Designing a minibinder for the ClpV1 Clp R domain

The target is the Clp R domain of the AAA+ ATPase ClpV1 from Pseudomonas aeruginosa.

Target sequence: FGKLNSLAYKAIEAATVFCKLRGNPYVELVHWFHQILQLPDSDLHQIVRQSGIDPARLAKDLTEALDRLPRGSTSITDLSSHVEEAVERGWVYGSLMFGESQVRTGYLVIGILKTPSLRHALTGLSAEFAKLKVEALTERFD

Starting binder sequence: SRELERLKRKIRRYMLAVSEQNRRNRQGQEAIRAFRGIVQEITSPAELERRYANFKRHIEALEQ

A model of the two together, with the target as the first chain:
């Protein structure tokens, strides 16, 4: 997580607080993406606007996904393996494709889409995420 | 093009050497796997040279 840029890092901190307040046992991709999407300067926020994703449908889908998460946890909040893997994948592709050492939220999206299990987890949150295309995202950051 | 294919062969040989040097480095193997996919998709020699430079820097960073 020291590889995240400051915006992505602040969002994961907010997602951790959010997860704890909800009583969820793990910080999931949905917690993190929910927080990143609140940030109009984030790559993710801008990508959503530019990809033809319906923001009302996306917001509804993410709320429903949050409501399906287990509740009542009193344990110490941990990051899910999907969140950890997304950071690593975002770093690898950000470095190889764009020569960057810090992970922007756009690189998280690319890393997720390039990783079948993470892609399934993301599109499972909302079918609107299927509108994201790696080719278009790659051009955005070149 | 002949230039593109010659460059891809050079890069694939480099990746083999790096893989041997990083046999027990999981992050190194992950980077090589990702880069192999990137090389396969590239159709421009200039783009390939840029990505190749990025890959070399990435591997150097892992080996520190």
């Amino acid at each position: 997580f020291g590889k995240l840029n400051s915006l992505a890092y602040k969002a994961i901190e907010a997602a951790t607080v959010f997860c704890k307040l909800r009583g969820n046992p793990y910080v999931e991709l949905v917690h993190w993406f929910h927080q990143i999407l609140q940030l109009p300067d984030s790559d993710l926020h801008q990508i959503v606007r530019q990809s033809g994703i319906d923001p009302a449908r996306l917001a509804k889908d993410l709320t429903e996904a949050l409501d399906r998460l287990p509740r009542g946890s009193t344990s110490i909040t941990d990051l899910s393996s999907h969140v950890e893997e997304a950071v690593e994948r975002g770093w690898v592709y950000g470095s190889l494709m764009f020569g960057e050492s810090q992970v922007r939220t756009g690189y998280l999206v690319i890393g997720i889409l390039k990783t079948p299990s993470l892609r399934h987890a993301l599109t499972g949150l909302s079918a609107e995420f299927a509108k994201l295309k790696v080719e278009a995202l790659t051009e955005r950051f070149d | 093009s002949r230039e593109l294919e010659r460059l891809k062969r050079k890069i694939r040989r480099y990746m083999l050497a790096v893989s041997e040097q990083n046999r027990r480095n999981r992050q190194g193997q992950e980077a090589i796997r990702a880069f192999r996919g990137i090389v396969q998709e590239i159709t421009s020699p200039a783009e390939l040279e840029r990505r190749y430079a990025n890959f070399k820097r990435h591997i150097e960073a892992l080996e520190q």

All structures and outcomes here are computed rather than measured, with each change judged from a predicted interface.

Problem 1. In the starting binder, Glu30 on helix 2 forms a salt bridge with target Arg89, while Arg36 (helix 2) and Ser44 (loop) make no lasting contact. Is complex formation predicted to be favoured or disfavoured by Glu30→Leu/Arg36→Glu/Ser44→Asp?

Solution. Slightly favoured, and this variant becomes the running best. Leu30 lies against target Glu88, Arg89 and Val92. Covering the valine and the hydrocarbon stems of the charged residues may be worth more than an exposed salt bridge, though the other substitutions could contribute.

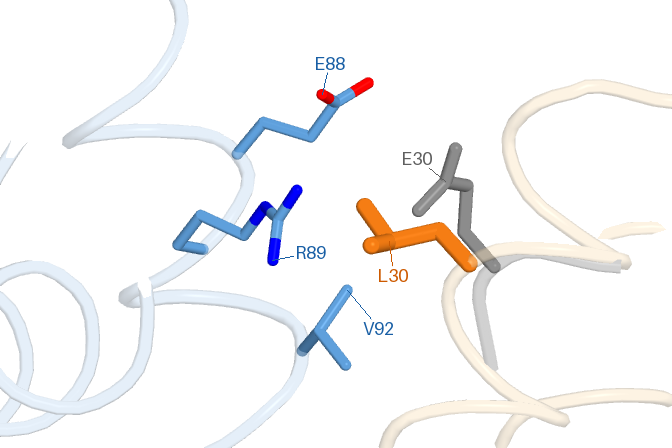
Glu30→Leu, with the old side chain in gray, the new one in orange, and target Glu88, Arg89 and Val92 in blue. These views use one predicted model apiece and draw its polar contacts as dashes; the text follows the consensus of the predictions, so the two can differ.

Problem 2. Binder Leu30 now covers that patch, Ala31 grazes target Val92 and Leu96, and Phe55 on helix 3 rests on Leu96. Briefly: Leu30→Asn/Ala31→Ile/Phe55→Tyr and predicted binding?

Solution. Impairs it greatly. No reliable complex emerges, so contacts cannot be read. Added polarity at two nonpolar contacts, or crowding at position 31, could be responsible.

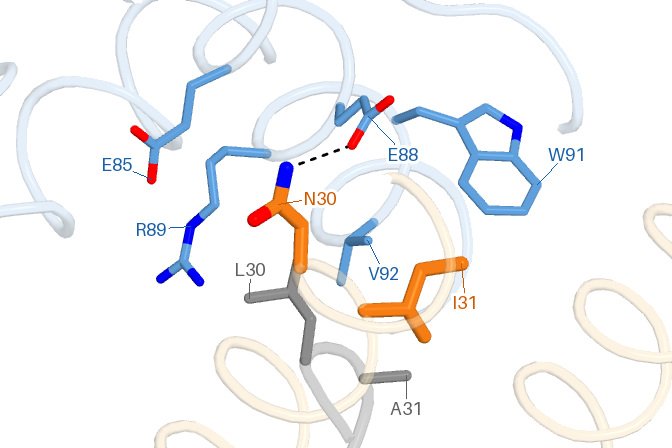
Leu30→Asn/Ala31→Ile beside target Glu88, Arg89, Trp91 and Val92.

Problem 3. On binder helix 3, Asn54 hydrogen-bonds to the backbone of target Leu96 and touches Leu96 and Gly99. Binder His58 sits against target Trp91, Val92, Ser95 and Leu96, hydrogen-bonding to Ser95. What happens to predicted binding in the Asn54→Ala/His58→Lys variant?

Solution. It likely goes down sharply, and the binder's placement becomes uncertain. Alanine has no side-chain hydrogen bond to offer and lysine lacks a flat ring, so either loss may matter.

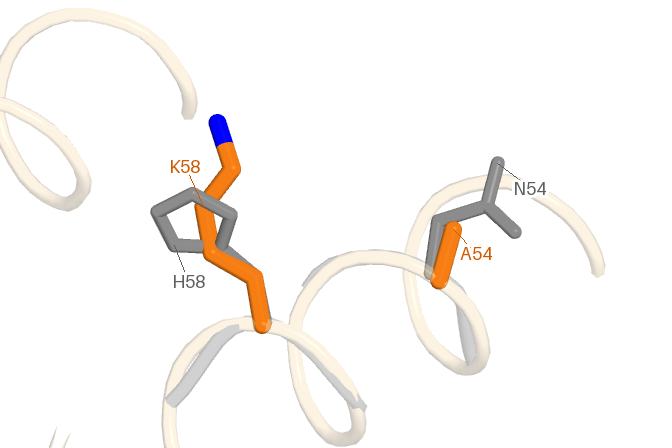
Asn54→Ala/His58→Lys, with the earlier binder superimposed on the new model.

Problem 4. Binder loop residues Asn22 and Asn25 have no regular target partner, whereas Leu30 meets target Glu88, Arg89 and Val92. Would Asn22→His/Asn25→Gly/Leu30→Ile make a stronger or a weaker candidate for binding?

Solution. Weaker, the prediction suggests. Ile30 touches the same residues, so the contacts do not explain the drop. Isoleucine's lower helix propensity or a looser loop might.

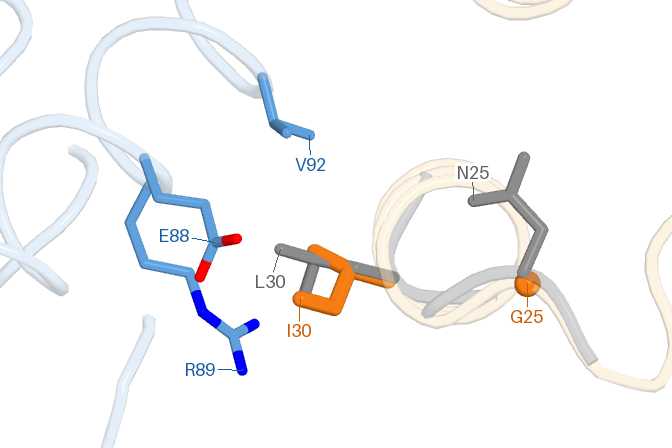
Asn25→Gly/Leu30→Ile, shown with target Glu88, Arg89 and Val92.

Problem 5. Binder Ile38 (helix 2) contacts target Leu96 and Met97. On helix 3, Arg51 touches target Met97, hydrogen-bonds to its backbone and pairs with Asp142, while Leu62 meets target Trp91. Is modelled complex formation favoured or disfavoured by Ile38→Phe/Arg51→Trp/Leu62→Met?

Solution. Strongly disfavoured, with no dependable bound structure. Two aromatic rings may crowd target Met97, and tryptophan cannot replace the salt bridge.

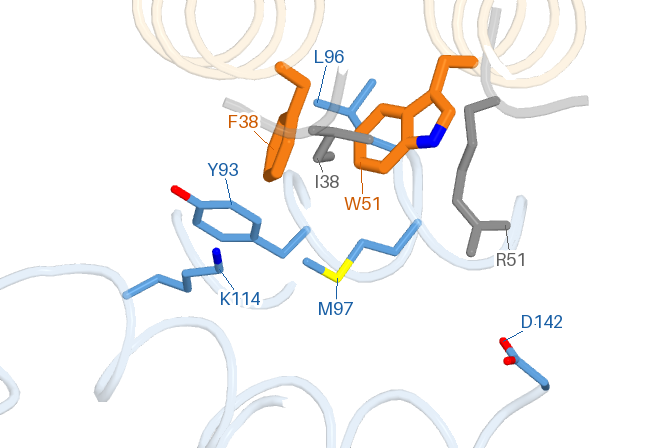
Ile38→Phe/Arg51→Trp near target Tyr93, Leu96, Met97, Lys114 and Asp142.

Problem 6. Binder His58 hydrogen-bonds to target Ser95 amid Trp91, Val92 and Leu96, and the binder's Asn25 lies outside the interface. Briefly: Asn25→Gly/His58→Phe and predicted binding?

Solution. No appreciable effect, so the running best stands. Phe58 covers target Trp91, Ser95 and Leu96 without the hydrogen bond. Binder Gln27 gains contact with Trp91 as Leu62 loses it, and Leu30 leaves target Arg89 and Val92. A ring at position 58 may matter more than the hydrogen bond.

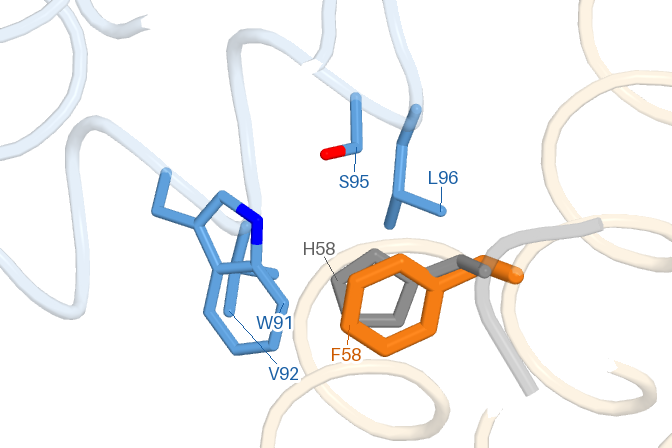
His58→Phe against target Trp91, Val92, Ser95 and Leu96.

Problem 7. On binder helix 2, Arg26 forms a salt bridge with target Glu88, at the edge of the patch under Leu30. What happens to modelled binding in the Arg26→Lys/Leu30→Gln variant?

Solution. It likely falls a long way. Lys26 holds no contact, and Gln30 only brushes target Glu88 and Arg89. Positive charge alone seems insufficient at position 26, though the simultaneous loss of leucine prevents assigning blame.

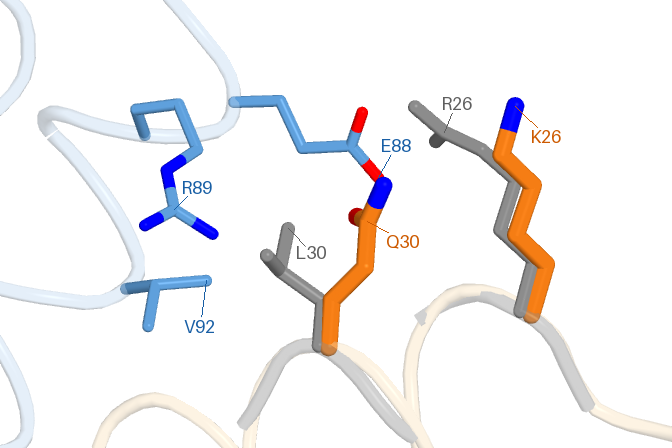
Arg26→Lys/Leu30→Gln beside target Glu88, Arg89 and Val92.

Problem 8. Binder Asp44 is a loop residue without a target partner, while Asn54 and His58 hydrogen-bond to the target's Leu96 backbone and Ser95, respectively. Is complex formation predicted to be favoured or disfavoured by Asp44→Ser/Asn54→Ala/His58→Tyr?

Solution. Heavily disfavoured, and no trustworthy arrangement is found. Since phenylalanine is tolerated at position 58, suspicion falls on losing Asn54, although tyrosine's hydroxyl could also fit poorly.

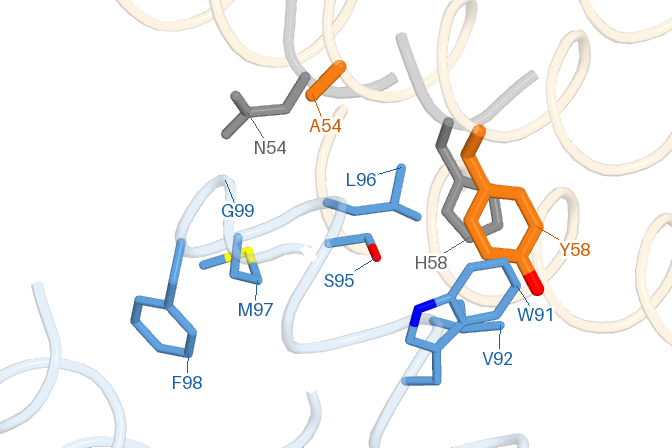
Asn54→Ala/His58→Tyr with target Trp91, Val92 and Ser95 through Gly99.

Problem 9. Binder Ile38 leans on target Leu96 and Met97, and Asn54 and His58 reach the same Leu96 from helix 3. Would you expect Ile38→Leu/Asn54→Ala/His58→Tyr to make a stronger or a weaker candidate for binding?

Solution. Much weaker, it seems from the prediction, which cannot place the binder reliably. The pair shared with trial 8 is a plausible cause, leaving the effect of Leu38 unknown.

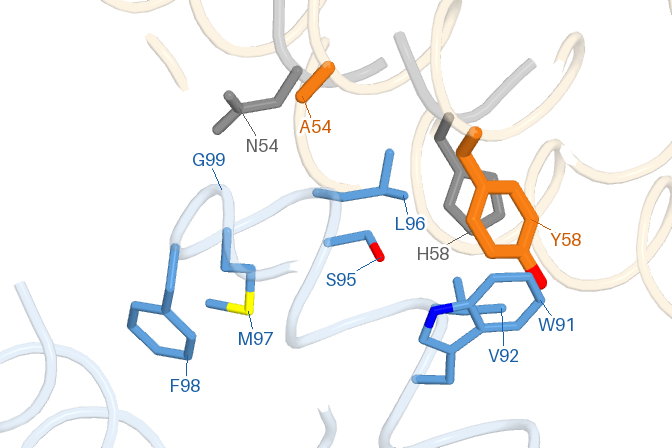
Asn54→Ala/His58→Tyr near target Trp91, Ser95, Leu96 and Gly99.

Problem 10. Binder Leu30 covers target Glu88, Arg89 and Val92, Ala34 sits against target Tyr93, and Asn54 bonds to the target's Leu96 backbone. Briefly: Leu30→Tyr/Ala34→Trp/Asn54→Lys and computed binding?

Solution. Impairs it severely, and the complex is too uncertain to interpret. Large rings may push helix 2 away, and lysine is probably a poor geometric match for asparagine.

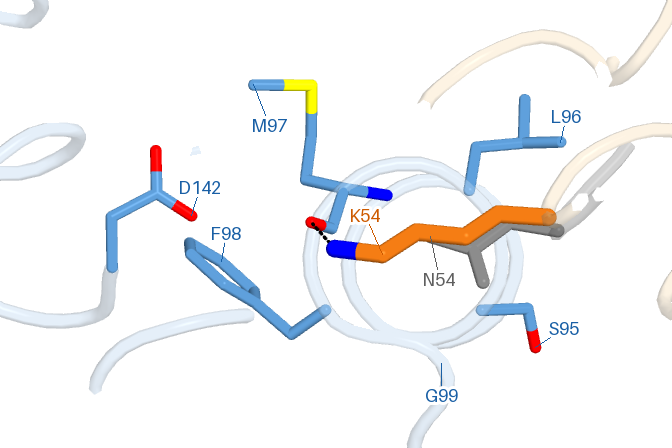
Asn54→Lys with target Ser95 through Gly99 and Asp142.

Problem 11. Binder Ile38 touches target Leu96 and Met97, and Arg57 on helix 3 just reaches target Gly99. What happens to predicted binding in the Ile38→Val/Arg57→Asn variant?

Solution. It likely drops steeply, with no convincing bound arrangement. Valine is only one carbon smaller, which hints that position 38 needs a close fit, but Arg57 could matter more than its faint contact implies.

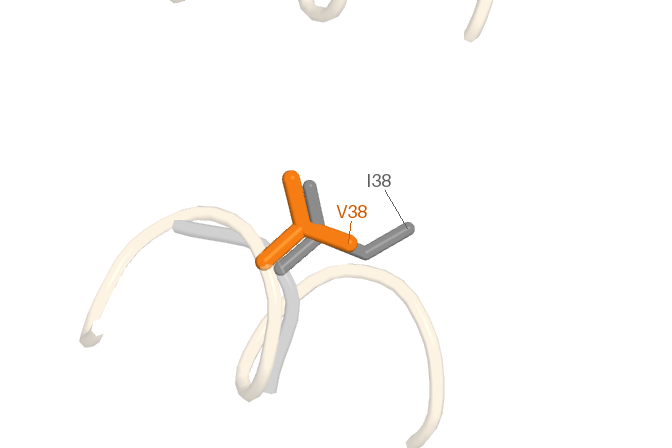
Ile38→Val, with the earlier binder overlaid on the new model.

Problem 12. On binder helix 3, Pro45 has no stable target contact, and Glu47 lies near the similarly charged target Asp142. Would Pro45→Val/Glu47→Gln make a stronger or a weaker candidate for binding?

Solution. Stronger, by the prediction, and both substitutions join the running best. Gln47 hydrogen-bonds to Asp142, while binder His58 loses contact with target Val92. Turning repulsion into a hydrogen bond is the likely benefit, though replacing proline may also affect the helix.

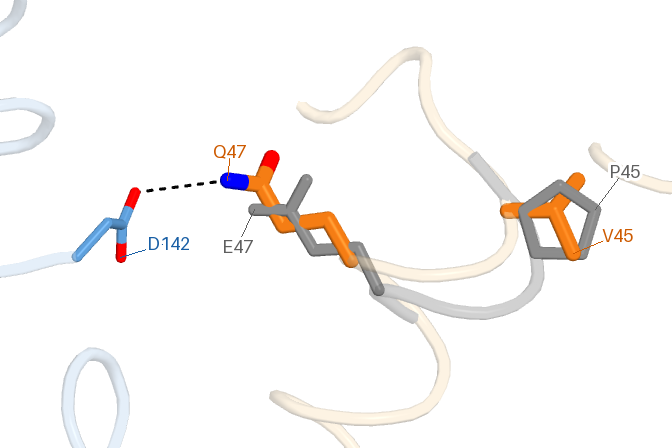
Pro45→Val/Glu47→Gln with target Asp142.

Problem 13. Binder Gln27 (helix 2) skims target Glu88 and Trp91, while Ala53 and Ala61 (helix 3) have no regular partners. Is modelled complex formation favoured or disfavoured by Gln27→Arg/Ala53→Glu/Ala61→Glu?

Solution. Neither; it is essentially unaffected, and the substitutions are not kept. Arg27 gains a salt bridge with Glu88, but binder Arg51 loses its hydrogen bond to the target's Met97 backbone. The two effects may cancel.

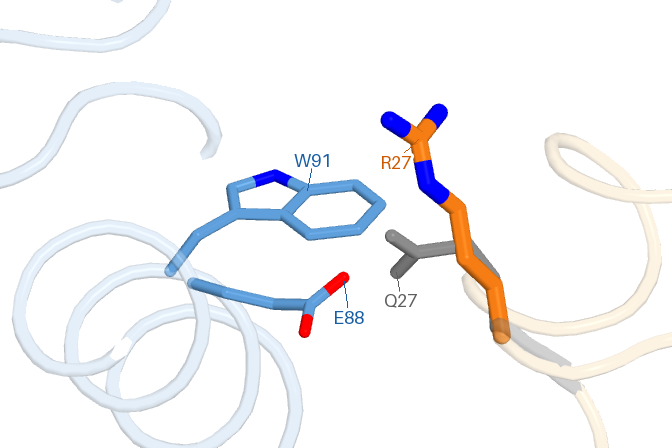
Gln27→Arg beside target Glu88 and Trp91.

Problem 14. Binder Phe35 (helix 2) grazes target Leu96, Arg51 holds target Met97 and Asp142, and His58 meets target Trp91, Ser95 and Leu96. Briefly: Phe35→Leu/Arg51→Leu/His58→Leu and predicted binding?

Solution. Impairs it. Leu35 still grazes Leu96, Leu51 rests on it, and Leu58 keeps histidine's neighbours. Binder Arg57 gains a hydrogen bond to the target's Gly99 backbone, while Leu30 slips off target Arg89 and Val92. Nonpolar contact apparently cannot repay the salt bridge and hydrogen bonds lost at positions 51 and 58.

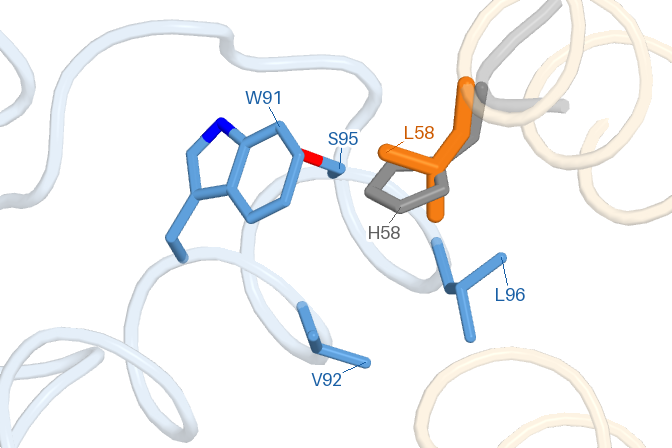
His58→Leu against target Trp91, Val92, Ser95 and Leu96.

Problem 15. Binder Ala31 lightly touches target Val92 and Leu96, while Asn54 bonds to that leucine's backbone and Phe55 lies against it. What happens to computed binding in the Ala31→Lys/Asn54→Val/Phe55→Tyr variant?

Solution. It likely goes far down, leaving no credible complex. Valine cannot make asparagine's hydrogen bond, and the other two substitutions may bring polar groups into a nonpolar area.

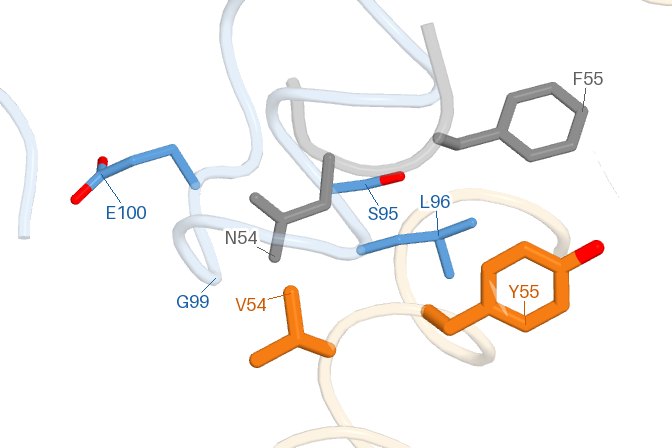
Asn54→Val/Phe55→Tyr with target Ser95, Leu96, Gly99 and Glu100, the earlier binder superimposed on the new model.

Problem 16. Along binder helix 2, Arg26 pairs with target Glu88, Leu30 covers target Glu88, Arg89 and Val92, and Ala34 meets target Tyr93. Would Arg26→Tyr/Leu30→Tyr/Ala34→Tyr make a stronger or a weaker candidate for binding?

Solution. Far weaker, as modelled. Each tyrosine finds target partners: Tyr26 hydrogen-bonds to Arg89, Tyr30 touches Arg89 and Val92, and Tyr34 reaches Val92, Leu96 and Lys114. However, the Glu88 salt bridge disappears, as does one between binder Glu41 and target Lys114. Binder Ile38 leaves target Tyr93 and Leu96, and binder Arg33 approaches the like-charged Arg89. The added bulk probably displaces helix 2.

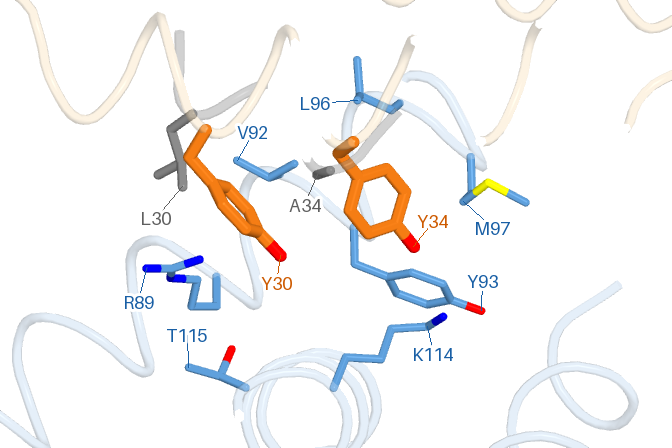
Leu30→Tyr/Ala34→Tyr among target Arg89, Val92, Tyr93, Leu96 and Lys114.

Problem 17. Binder Leu30 and Ala34 rest on the target's Arg89 patch and Tyr93, respectively, and Gln47 hydrogen-bonds to target Asp142. Is complex formation predicted to be favoured or disfavoured by Leu30→Glu/Ala34→Ile/Gln47→Asn?

Solution. Strongly disfavoured. Glu30 regains the Arg89 salt bridge but sits near the target's negative Glu88, and the shorter Asn47 loses Asp142. Ile34 contacts target Val92, Tyr93 and Leu96, yet binder Ile38 loses target Tyr93 and Met97, and binder Glu41 again parts from Lys114. As in trial 16, a larger residue at position 34 may act as a wedge.

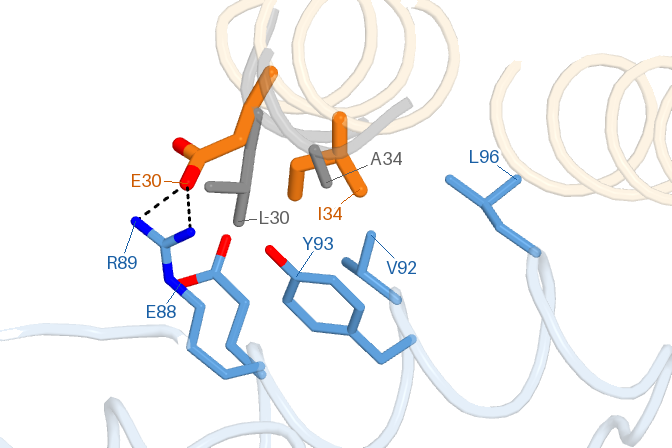
Leu30→Glu/Ala34→Ile with target Glu88, Arg89, Val92, Tyr93 and Leu96.

Problem 18. Binder Asn25 (loop), Gly28 (helix 2) and Ala61 (helix 3) make no persistent target contact. Briefly: Asn25→Ser/Gly28→Ile/Ala61→Ile and predicted binding?

Solution. Improves it slightly, and all three enter the running best. None of the new side chains engages the target, but binder Phe35 settles onto target Leu96 and His58 regains target Val92. The effect seems indirect, perhaps from a steadier helix once glycine is gone.

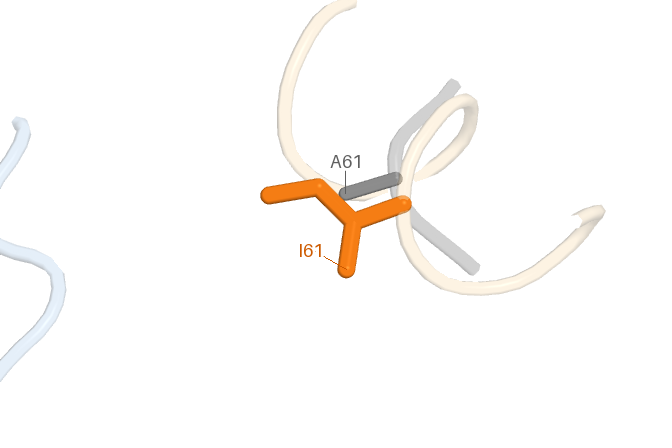
Ala61→Ile on the binder.

Problem 19. Binder Leu30 touches target Glu88 and Arg89, Arg51 holds target Met97 and Asp142, and His58 lies among target Trp91, Val92, Ser95 and Leu96. What happens to modelled binding in the Leu30→Arg/Arg51→Lys/His58→Lys variant?

Solution. It likely goes down greatly. The binder sits differently, and none of the three new residues keeps a target contact. Flexible, charged side chains probably suit the largely nonpolar sites at positions 30 and 58 poorly.

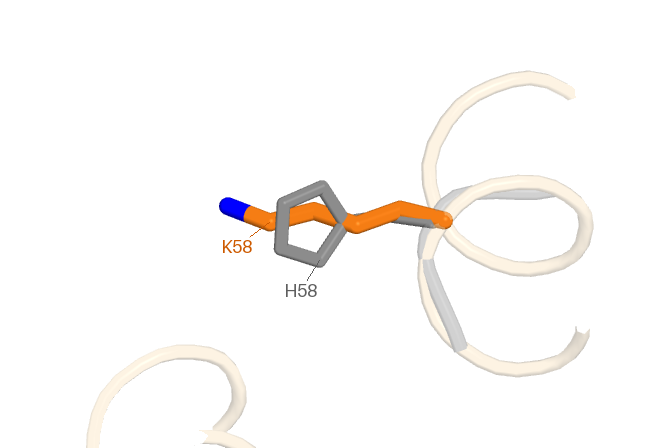
His58→Lys, with the earlier binder overlaid on the new model.

The best design overall comes from trial 18. It carries Glu30→Leu/Arg36→Glu/Ser44→Asp, Pro45→Val/Glu47→Gln and Asn25→Ser/Gly28→Ile/Ala61→Ile, and its confidently predicted interface ranks far above that of the starting binder.

Final binder sequence: SRELERLKRKIRRYMLAVSEQNRRSRQIQLAIRAFEGIVQEITDVAQLERRYANFKRHIEILEQ

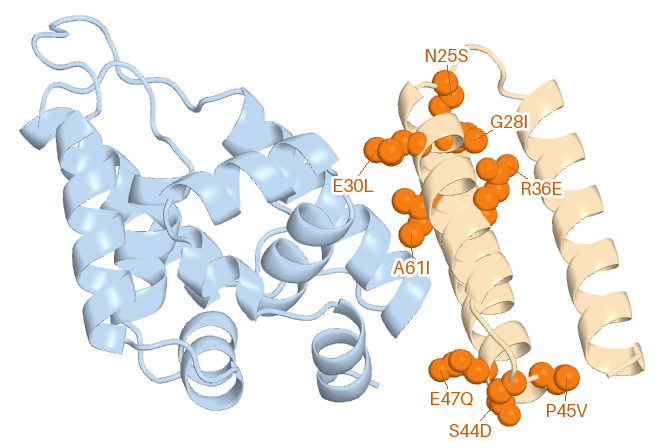
The final complex, with the target in pale blue, the binder in pale orange, and side chains that differ from the start as orange spheres.

The predictions favour a binder whose helices 2 and 3 fit closely over target Trp91, Val92, Tyr93, Leu96 and Met97. Nonpolar binder residues Phe35, Ile38, Phe55 and Leu62 cover this surface, with a small alanine at position 34, leucine at 30 against target Glu88 and Arg89, and histidine or phenylalanine at 58.

Around that core, they favour keeping the binder's polar links: Arg26 to target Glu88, Glu41 to target Lys114, Arg51 to target Met97 and Asp142, and Asn54 to the target's Leu96 backbone. Neutral glutamine appears preferable to glutamate at position 47, although its hydrogen bond is not among the final design's contacts.

They disfavour variants that enlarge position 34, put polar residues at 30, or replace Ile38, Arg51 or Asn54, even conservatively. Because every trial combines substitutions, each single-position preference remains an inference.